Student: This site on a cupin domain-containing protein mixes arginines, acidic side chains and aromatic rings. How does a binder satisfy both kinds of charge while covering the nonpolar surfaces between them?

The target is: MTVMEPVNLFADEWDGGRDRPGWKWRRLDVGGRLGAELLGASLYELAPGEKTFPYHWHHAEEEWLLVLAGRPTLRSPEGEQELRPGDAVAFRRGPEGAHLVRNDTAEPARLLILSSEAEVEVAEYPDSGKVGVFSKHRRLLVREDAGVDYFDGED

The starting minibinder, of 68 residues, is: SEEEKKKKAKELAELLKKQRRGEAKLTDEEKKKFGLDGEEKAFANVSKYARLLPDEEAAVVSRYLPIH

Predicted starting complex, target first:
């Protein structure tokens, strides 16, 4: 593969997807295809009536959503709003950047999610009270009320 | 055996390097071989493979799943 070979964001080419009812989409790892070292870029086709991911926010990664096609609904702490092709939205780090993207229409939505890739991430999921810790060597989801005493199990 | 687990993890890393470059995609058979043929399985298994690999390869394997 050449270093400068383009990836067309409107092509019908996908690496895989999620086929879980309520959460169906196809995905292309654009960042990987472009050899990105610091940036994350994922192209999604979000099926009608489906959602991308549970409502969540990030401690480390900054994310942008670019709408390439369709009219998805964005849920954020400020409410819900319909987006359209050409819209760009920033998901800032912290609780104010919490988001869920849903497709309430009968047509697929095509979305590009850009991110600053972090070596360690902590994500929070307010609807379900979960916290996720992600790194090269760890993918852990726990309930936020699952804490233990600092010295529990220690000598 | 631990030697077999390390060989398997390295095999996955090589396959995912090719997929990342757009040179191939994991087949359904390969997904099943590595326990990636369902999101719950993949969530559990990706970290296990990544822990057996040097940092660069671990990063490739860990990125198989999005962080969201």
């Amino acid at each position: 593969m050449t270093v400068m070979e383009p990836v067309n964001l409107f092509a019908d080419e996908w690496d895989g997807g999620r086929d879980r009812p309520g959460w169906k989409w196809r995905r292309l790892d654009v960042g990987g295809r472009l050899g990105a070292e610091l940036l994350g870029a994922s192209l999604y086709e979000l099926a009608p009536g489906e959602k991308t991911f549970p409502y969540h926010w990030h401690h480390a990664e900054e994310e942008w959503l670019l709408v390439l096609a369709g009219r998805p609904t964005l849920r954020s702490p400020e409410g819900e709003q319909e987006l359209r092709p050409g819209d760009a939205v920033a998901f800032r780090r912290g609780p104010e950047g919490a988001h869920l993207v849903r497709n309430d229409t009968a047509e697929p939505a095509r979305l590009l999610i850009l991110s600053s890739e972090a070596e360690v991430e902590v994500a929070e999921y307010p609807d379900s009270g979960k916290v996720g810790v992600f790194s090269k060597h760890r993918r852990l989801l726990v309930r936020e009320d699952a804490g233990v005493d600092y010295f529990d199990g220690e000598d | 055996s631990e030697e077999e687990k390390k060989k398997k993890a390295k095999e996955l890393a090589e396959l995912l390097k090719k997929q990342r470059r757009g040179e191939a995609k994991l087949t359904d058979e390969e997904k099943k071989k590595f326990g990636l043929d369902g999101e719950e399985k993949a969530f559990a298994n990706v970290s296990k493979y990544a822990r057996l690999l040097p940092d660069e390869e671990a990063a490739v394997v860990s990125r198989y799943l999005p962080i969201h």

Tutor: We can compare each candidate with its parent, the best design so far. All structures and effects here come from comparing computer predictions, and none is measured. Replaced residues are always the binder's, and the partners they touch are the target's.

Student: Suppose someone changes isoleucine 67 to asparagine, in the binder's tail loop. Is that an upgrade for binding?

Tutor: No, the prediction is more of a wash. Asn67 keeps touching the target's Phe134 and trades contact with Glu121 for a hydrogen bond to Arg139, apparently an even exchange. The parent stays.

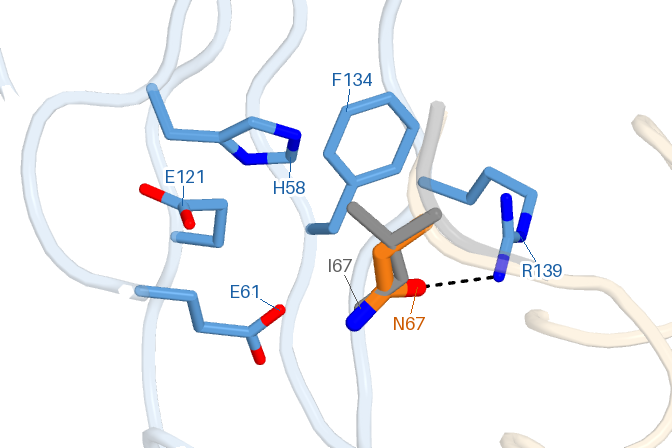
Isoleucine 67 (gray) to asparagine (orange), with target residues including Glu121, Phe134 and Arg139 in blue. The close-ups each come from a single predicted structure, whose polar contacts are dashed; a bond that most other predictions lack is treated as absent in the text.

Student: In deciding what to keep, should we expect worse binding from aspartate 55 to lysine with proline 66 to glutamine?

Tutor: Yes, far worse, with no reliable placement predicted. In the parent, Asp55 in helix 4 touches the target's Lys136, and the tail's Pro66 rests against Phe53. Charge repulsion or a floppier tail could be responsible.

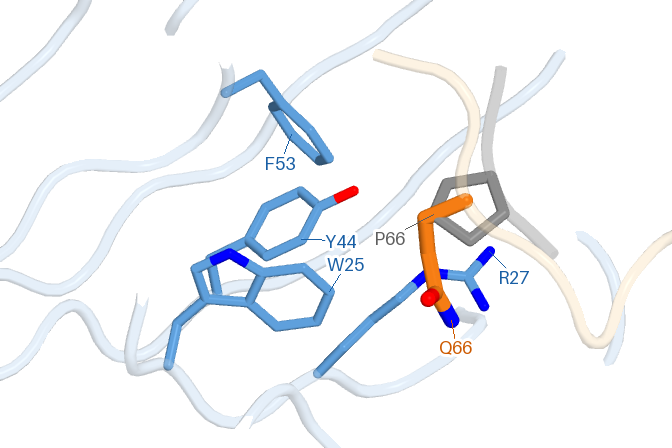
Proline 66 to glutamine, with the target's Trp25, Arg27, Tyr44 and Phe53.

Student: Is the target bound less tightly after phenylalanine 43 to histidine, in helix 3?

Tutor: No, about equally tightly in the model, so the parent stays. Histidine still touches the target's Arg139 but leaves Phe134 and Leu141, suggesting those nonpolar contacts add little here.

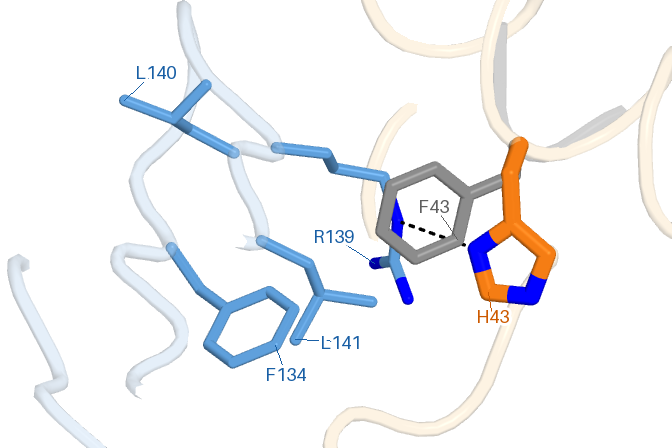
Phenylalanine 43 to histidine, with the target's Phe134, Arg139 and Leu141.

Student: Tighter or looser binding after isoleucine 67 to arginine?

Tutor: Tighter, by prediction, and this becomes the parent. Arg67 still lies against the target's Phe134, while adding a salt bridge to Glu61 and a hydrogen bond to the Ala118 backbone. Its long stem and charged tip seem to suit this mixed patch.

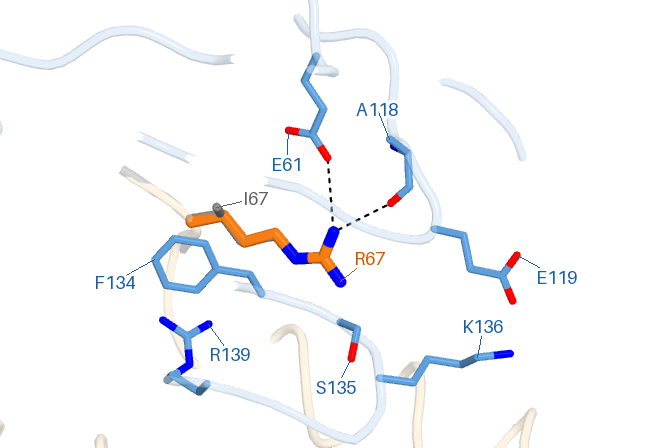
Isoleucine 67 to arginine, with the target's Glu61, Ala118 and Phe134.

Student: Suppose we take arginine 20 to serine and histidine 68 to asparagine. An upgrade?

Tutor: Yes, a predicted upgrade, and both carry forward. In helix 1, Ser20 hydrogen-bonds to the backbone of the target's Gly32, where arginine simply rests. Terminal Asn68 keeps Phe53 and Glu63 as partners but gives up His56 and Tyr125. The binder's Arg63 also switches a salt bridge from Glu61 to Asp29. Neither replacement can take sole credit.

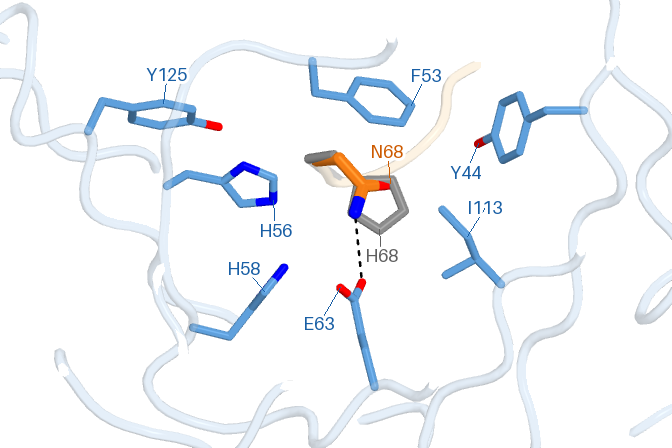
Histidine 68 to asparagine, with the target's Phe53, His56, Glu63 and Tyr125.

Student: Should the candidate with arginine 51 to asparagine and aspartate 55 to glycine bind worse than the parent?

Tutor: Yes, it is predicted to. Asn51, in helix 3, adds a hydrogen bond to the target's His137 and removes a positive charge near Arg138, but Gly55 nearly loses Lys136. That loss, or glycine loosening helix 4, may outweigh any gain.

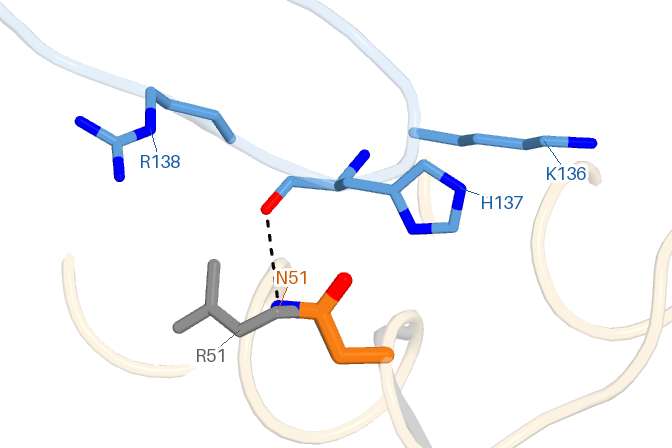
Arginine 51 to asparagine, with the target's Lys136, His137 and Arg138.

Student: Is the target held less tightly after leucine 65 to glycine?

Tutor: Yes, far less tightly in the prediction. The tail's Leu65 lies against the target's Arg139 and hydrogen-bonds to it through the backbone. Glycine loses both interactions and only grazes Arg27, so the leucine side chain probably helps position that backbone.

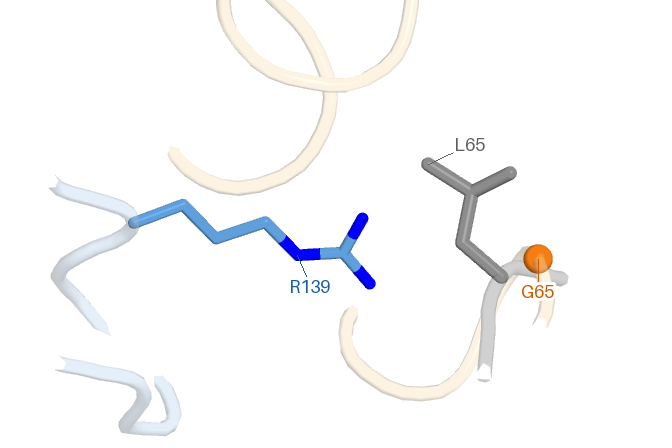
Leucine 65 to glycine, with the target's Arg139.

Student: Tighter or looser after proline 66 to methionine?

Tutor: Much looser, as modelled, with no trustworthy bound arrangement. The parent's proline nestles against the target's Trp25, Arg27 and Phe53, its backbone bonding to Arg139. Methionine is also nonpolar, so the ring's shape and rigidity seem to matter.

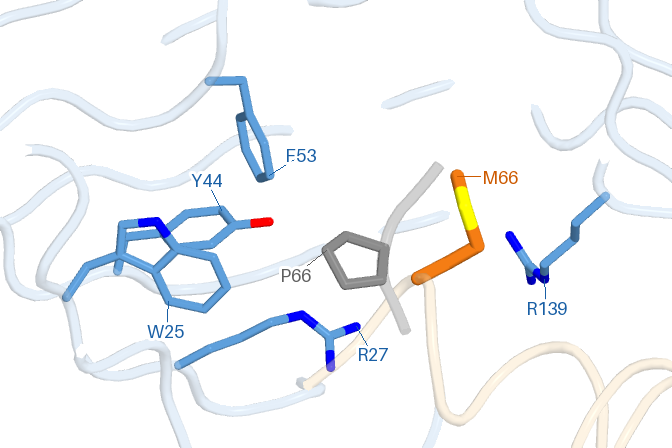
Proline 66 to methionine, with the target's Trp25, Arg27, Phe53 and Arg139.

Student: Suppose the replacement is leucine 65 to asparagine. Is that an upgrade?

Tutor: No, a large predicted downgrade, leaving the binder's position uncertain. Asparagine is near leucine in size but polar, which suggests that lying along the target's Arg139 takes nonpolar bulk.

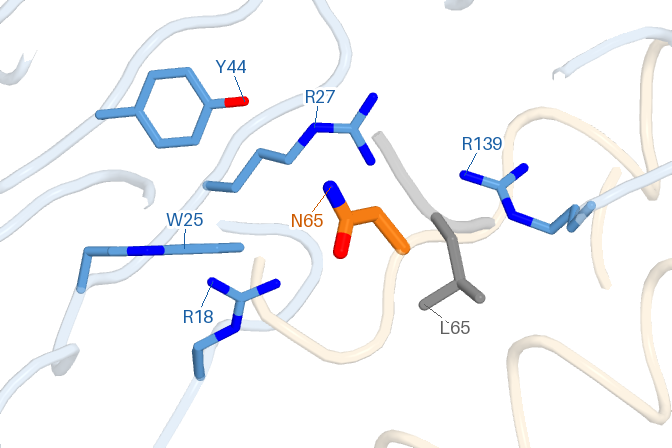
Leucine 65 to asparagine, laid onto the parent's pose, with the target's Trp25, Arg27 and Arg139.

Student: Before choosing what to keep, should we expect alanine 59 to aspartate with arginine 67 to histidine to bind worse?

Tutor: Yes, the computed binding is worse. Asp59, in helix 4, turns simple contact with the target's Lys136 into a salt bridge. His67, however, reduces the Glu61 salt bridge to a hydrogen bond and loses Ala118. Those losses may dominate, though the two effects are not separated.

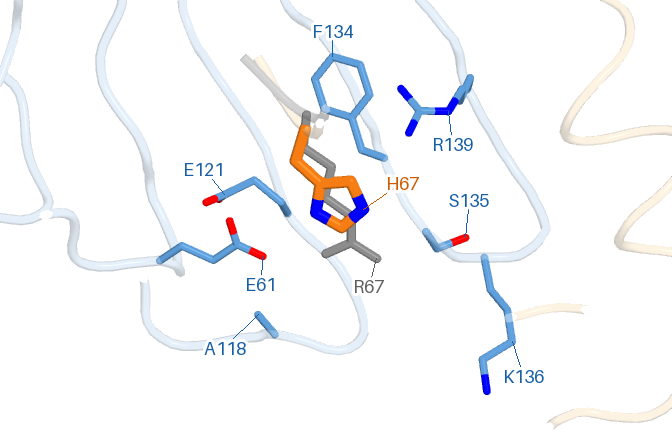
Arginine 67 to histidine, with the target's Glu61, Ala118 and Phe134.

Student: Is the target bound less tightly after alanine 50 to glycine, in helix 3?

Tutor: No, more tightly by prediction, making this the parent. Alanine only brushes the target's Lys136 and His137, whereas the glycine backbone hydrogen-bonds to His137. Removing the methyl may allow a closer approach, although the binder's Arg51 loses its own bond to His137.

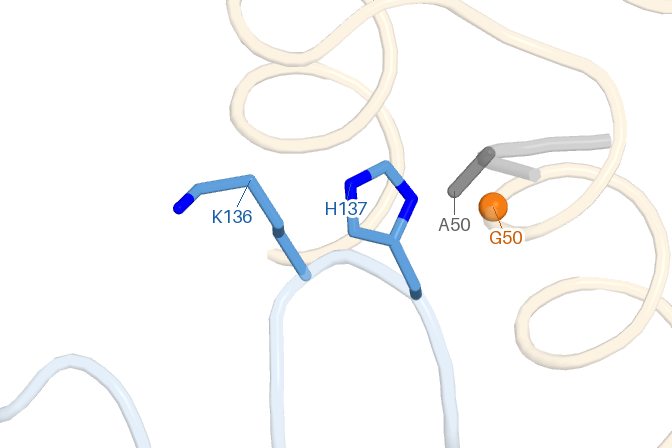
Alanine 50 to glycine, with the target's Lys136 and His137.

Student: Tighter or looser after serine 47 to aspartate, in the same helix?

Tutor: Far looser is the prediction, and no dependable complex emerges. Serine hydrogen-bonds to the backbone of the target's Arg139. An acid near arginine sounds attractive, but aspartate cannot donate a hydrogen bond as the hydroxyl can, and it may not fit.

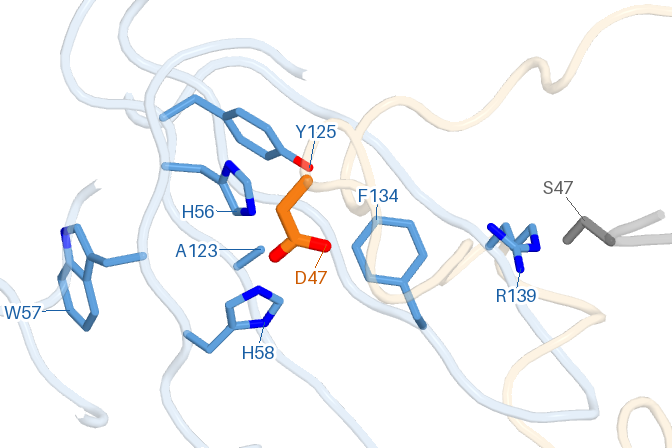
Serine 47 to aspartate, laid onto the parent's pose, with target residues including Phe134 and Arg139.

Student: Suppose we combine leucine 53 to valine with serine 62 to leucine. An upgrade?

Tutor: No, a steep downgrade in the model. Loop position 53 hardly reaches the target either way. In helix 4, Leu62 still touches Lys136 but lacks serine's backbone hydrogen bond to Arg139, and the binder's Gly50 loses its bond to His137. Crowding at 62 is plausible but unproven.

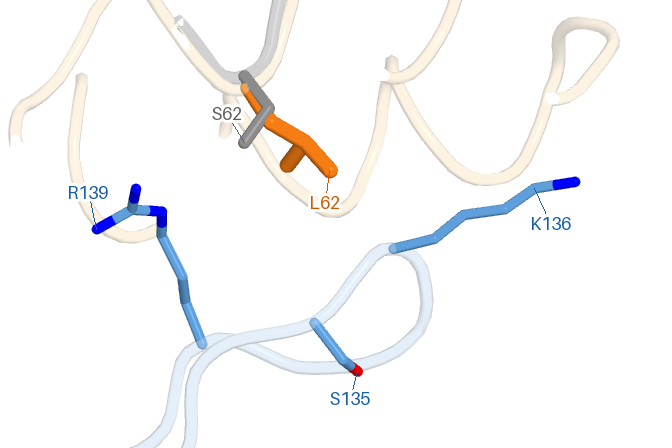
Serine 62 to leucine, with the target's Ser135, Lys136 and Arg139.

Student: Should the candidate with arginine 63 to glutamine, in helix 4, bind worse than the parent?

Tutor: Yes, worse is expected. Glutamine keeps the backbone hydrogen bond to the target's Arg27 but loses both the contact and the salt bridge with Asp29, so the charge appears useful.

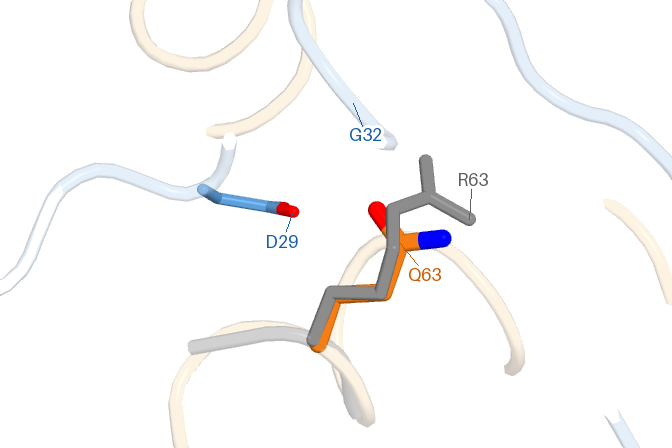
Arginine 63 to glutamine, with the target's Asp29 and Gly32.

Student: Is the target held less tightly after proline 66 to glutamate?

Tutor: Yes, far less tightly in the prediction, which settles on no convincing placement. Glutamate removes the rigid ring and would bring charge beside the target's Trp25 and Phe53. As with methionine, losing the ring is the likely problem.

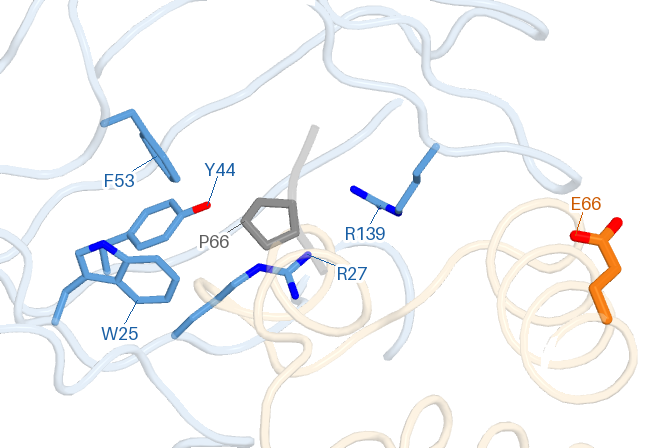
Proline 66 to glutamate, laid onto the parent's pose, with the target's Trp25, Arg27 and Phe53.

Student: Tighter or looser after glycine 50 to methionine?

Tutor: Looser, as computed. Methionine touches the target's Lys136, His137 and Arg139, but glycine's hydrogen bond disappears, and the binder's Ala58 and Ser62 come away from Lys136. The bulk may wedge the surfaces apart.

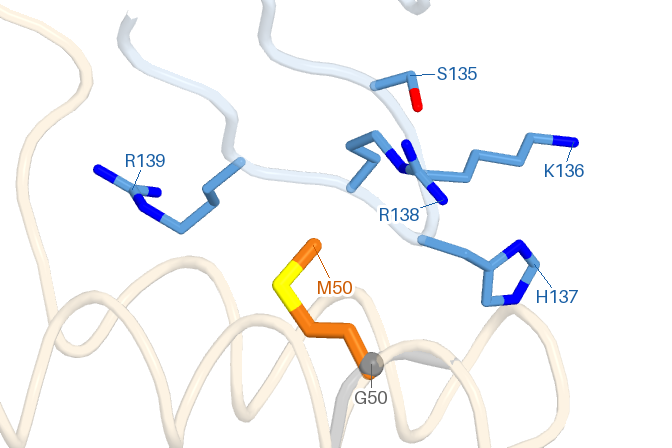
Glycine 50 to methionine, with the target's Lys136, His137 and Arg139.

Student: Suppose we pair phenylalanine 43 to methionine with arginine 63 to histidine. Is that an upgrade?

Tutor: No, a predicted downgrade. Phe43 covers the target's Phe134, Arg139, Leu140 and Leu141, a patch methionine only skims. His63 hydrogen-bonds to Asp29 and Glu117 but forfeits the salt bridge. Either replacement could account for the decline.

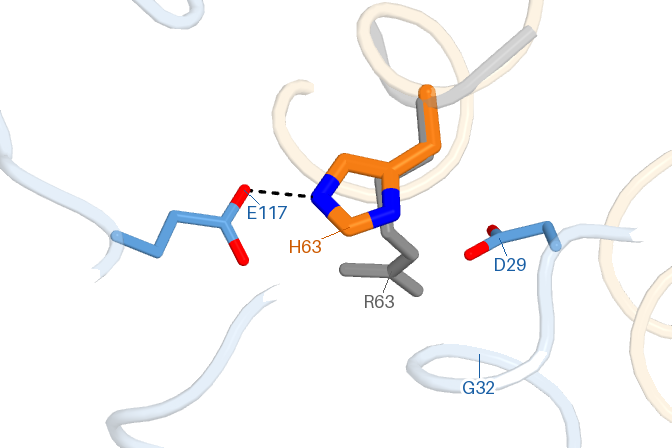
Arginine 63 to histidine, with the target's Asp29, Gly32 and Glu117.

Student: In choosing what to keep, should we expect arginine 67 to phenylalanine to bind worse?

Tutor: Yes, worse than the parent in the model. The ring meets the target's His58, Glu121 and Phe134, which apparently cannot make up for arginine's polar links to Glu61 and Ala118.

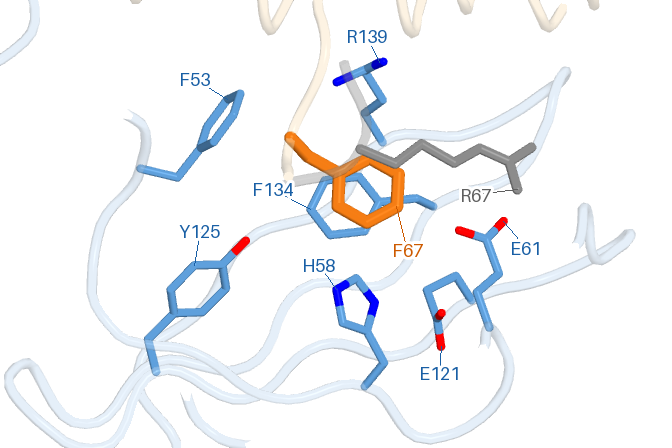
Arginine 67 to phenylalanine, with the target's His58, Glu61, Glu121 and Phe134.

Student: Is the target bound less tightly after glutamate 39 to aspartate, in helix 3?

Tutor: No, more tightly by prediction, and it is kept. The shorter acid retains the salt bridge with the target's Arg18 and adds one with the target's Arg20, probably because its charge sits better between them.

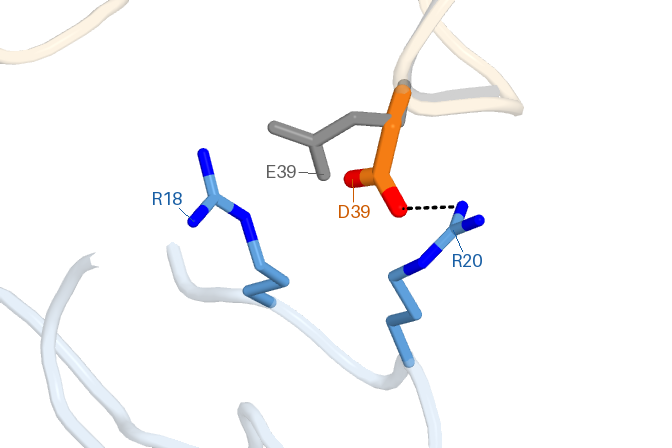
Glutamate 39 to aspartate, with the target's Arg18 and Arg20.

Student: Which design comes out best overall?

Tutor: The one carrying Ser20, Asp39, Gly50, Arg67 and Asn68. It is predicted to bind far better than the start, with a confidently modelled interface.

Its sequence is: SEEEKKKKAKELAELLKKQSRGEAKLTDEEKKKFGLDGDEKAFANVSKYGRLLPDEEAAVVSRYLPRN

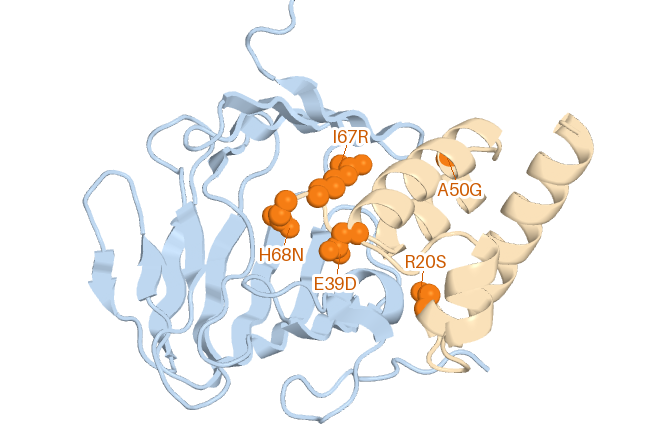
The final complex, with the target pale blue, the binder pale orange and side chains that differ from the start as orange spheres.

Student: So what does this target want from a binder?

Tutor: The predictions favor a tail with nonpolar Leu65 along the target's Arg139 and rigid Pro66 against Trp25, Arg27 and Phe53. They also favor small residues where the helices meet the target's stretch from Lys136 to Arg139: a hydroxyl at binder position 47, glycine at 50 and, less certainly, serine at 62.

Around that core, they favor matched charges, with the binder's Arg67 facing Glu61, Arg63 facing Asp29, and Asp39 reaching the target's Arg18 and Arg20. Binder position 43 accepts either phenylalanine or histidine, while Ser20 and Asn68 are supported only as a pair.

They argue against giving up Leu65 or Pro66, placing aspartate at 47, adding bulk at 50, or removing the positive charge at 63 or 67. New contacts seem a poor trade when they cost a well-placed hydrogen bond or salt bridge.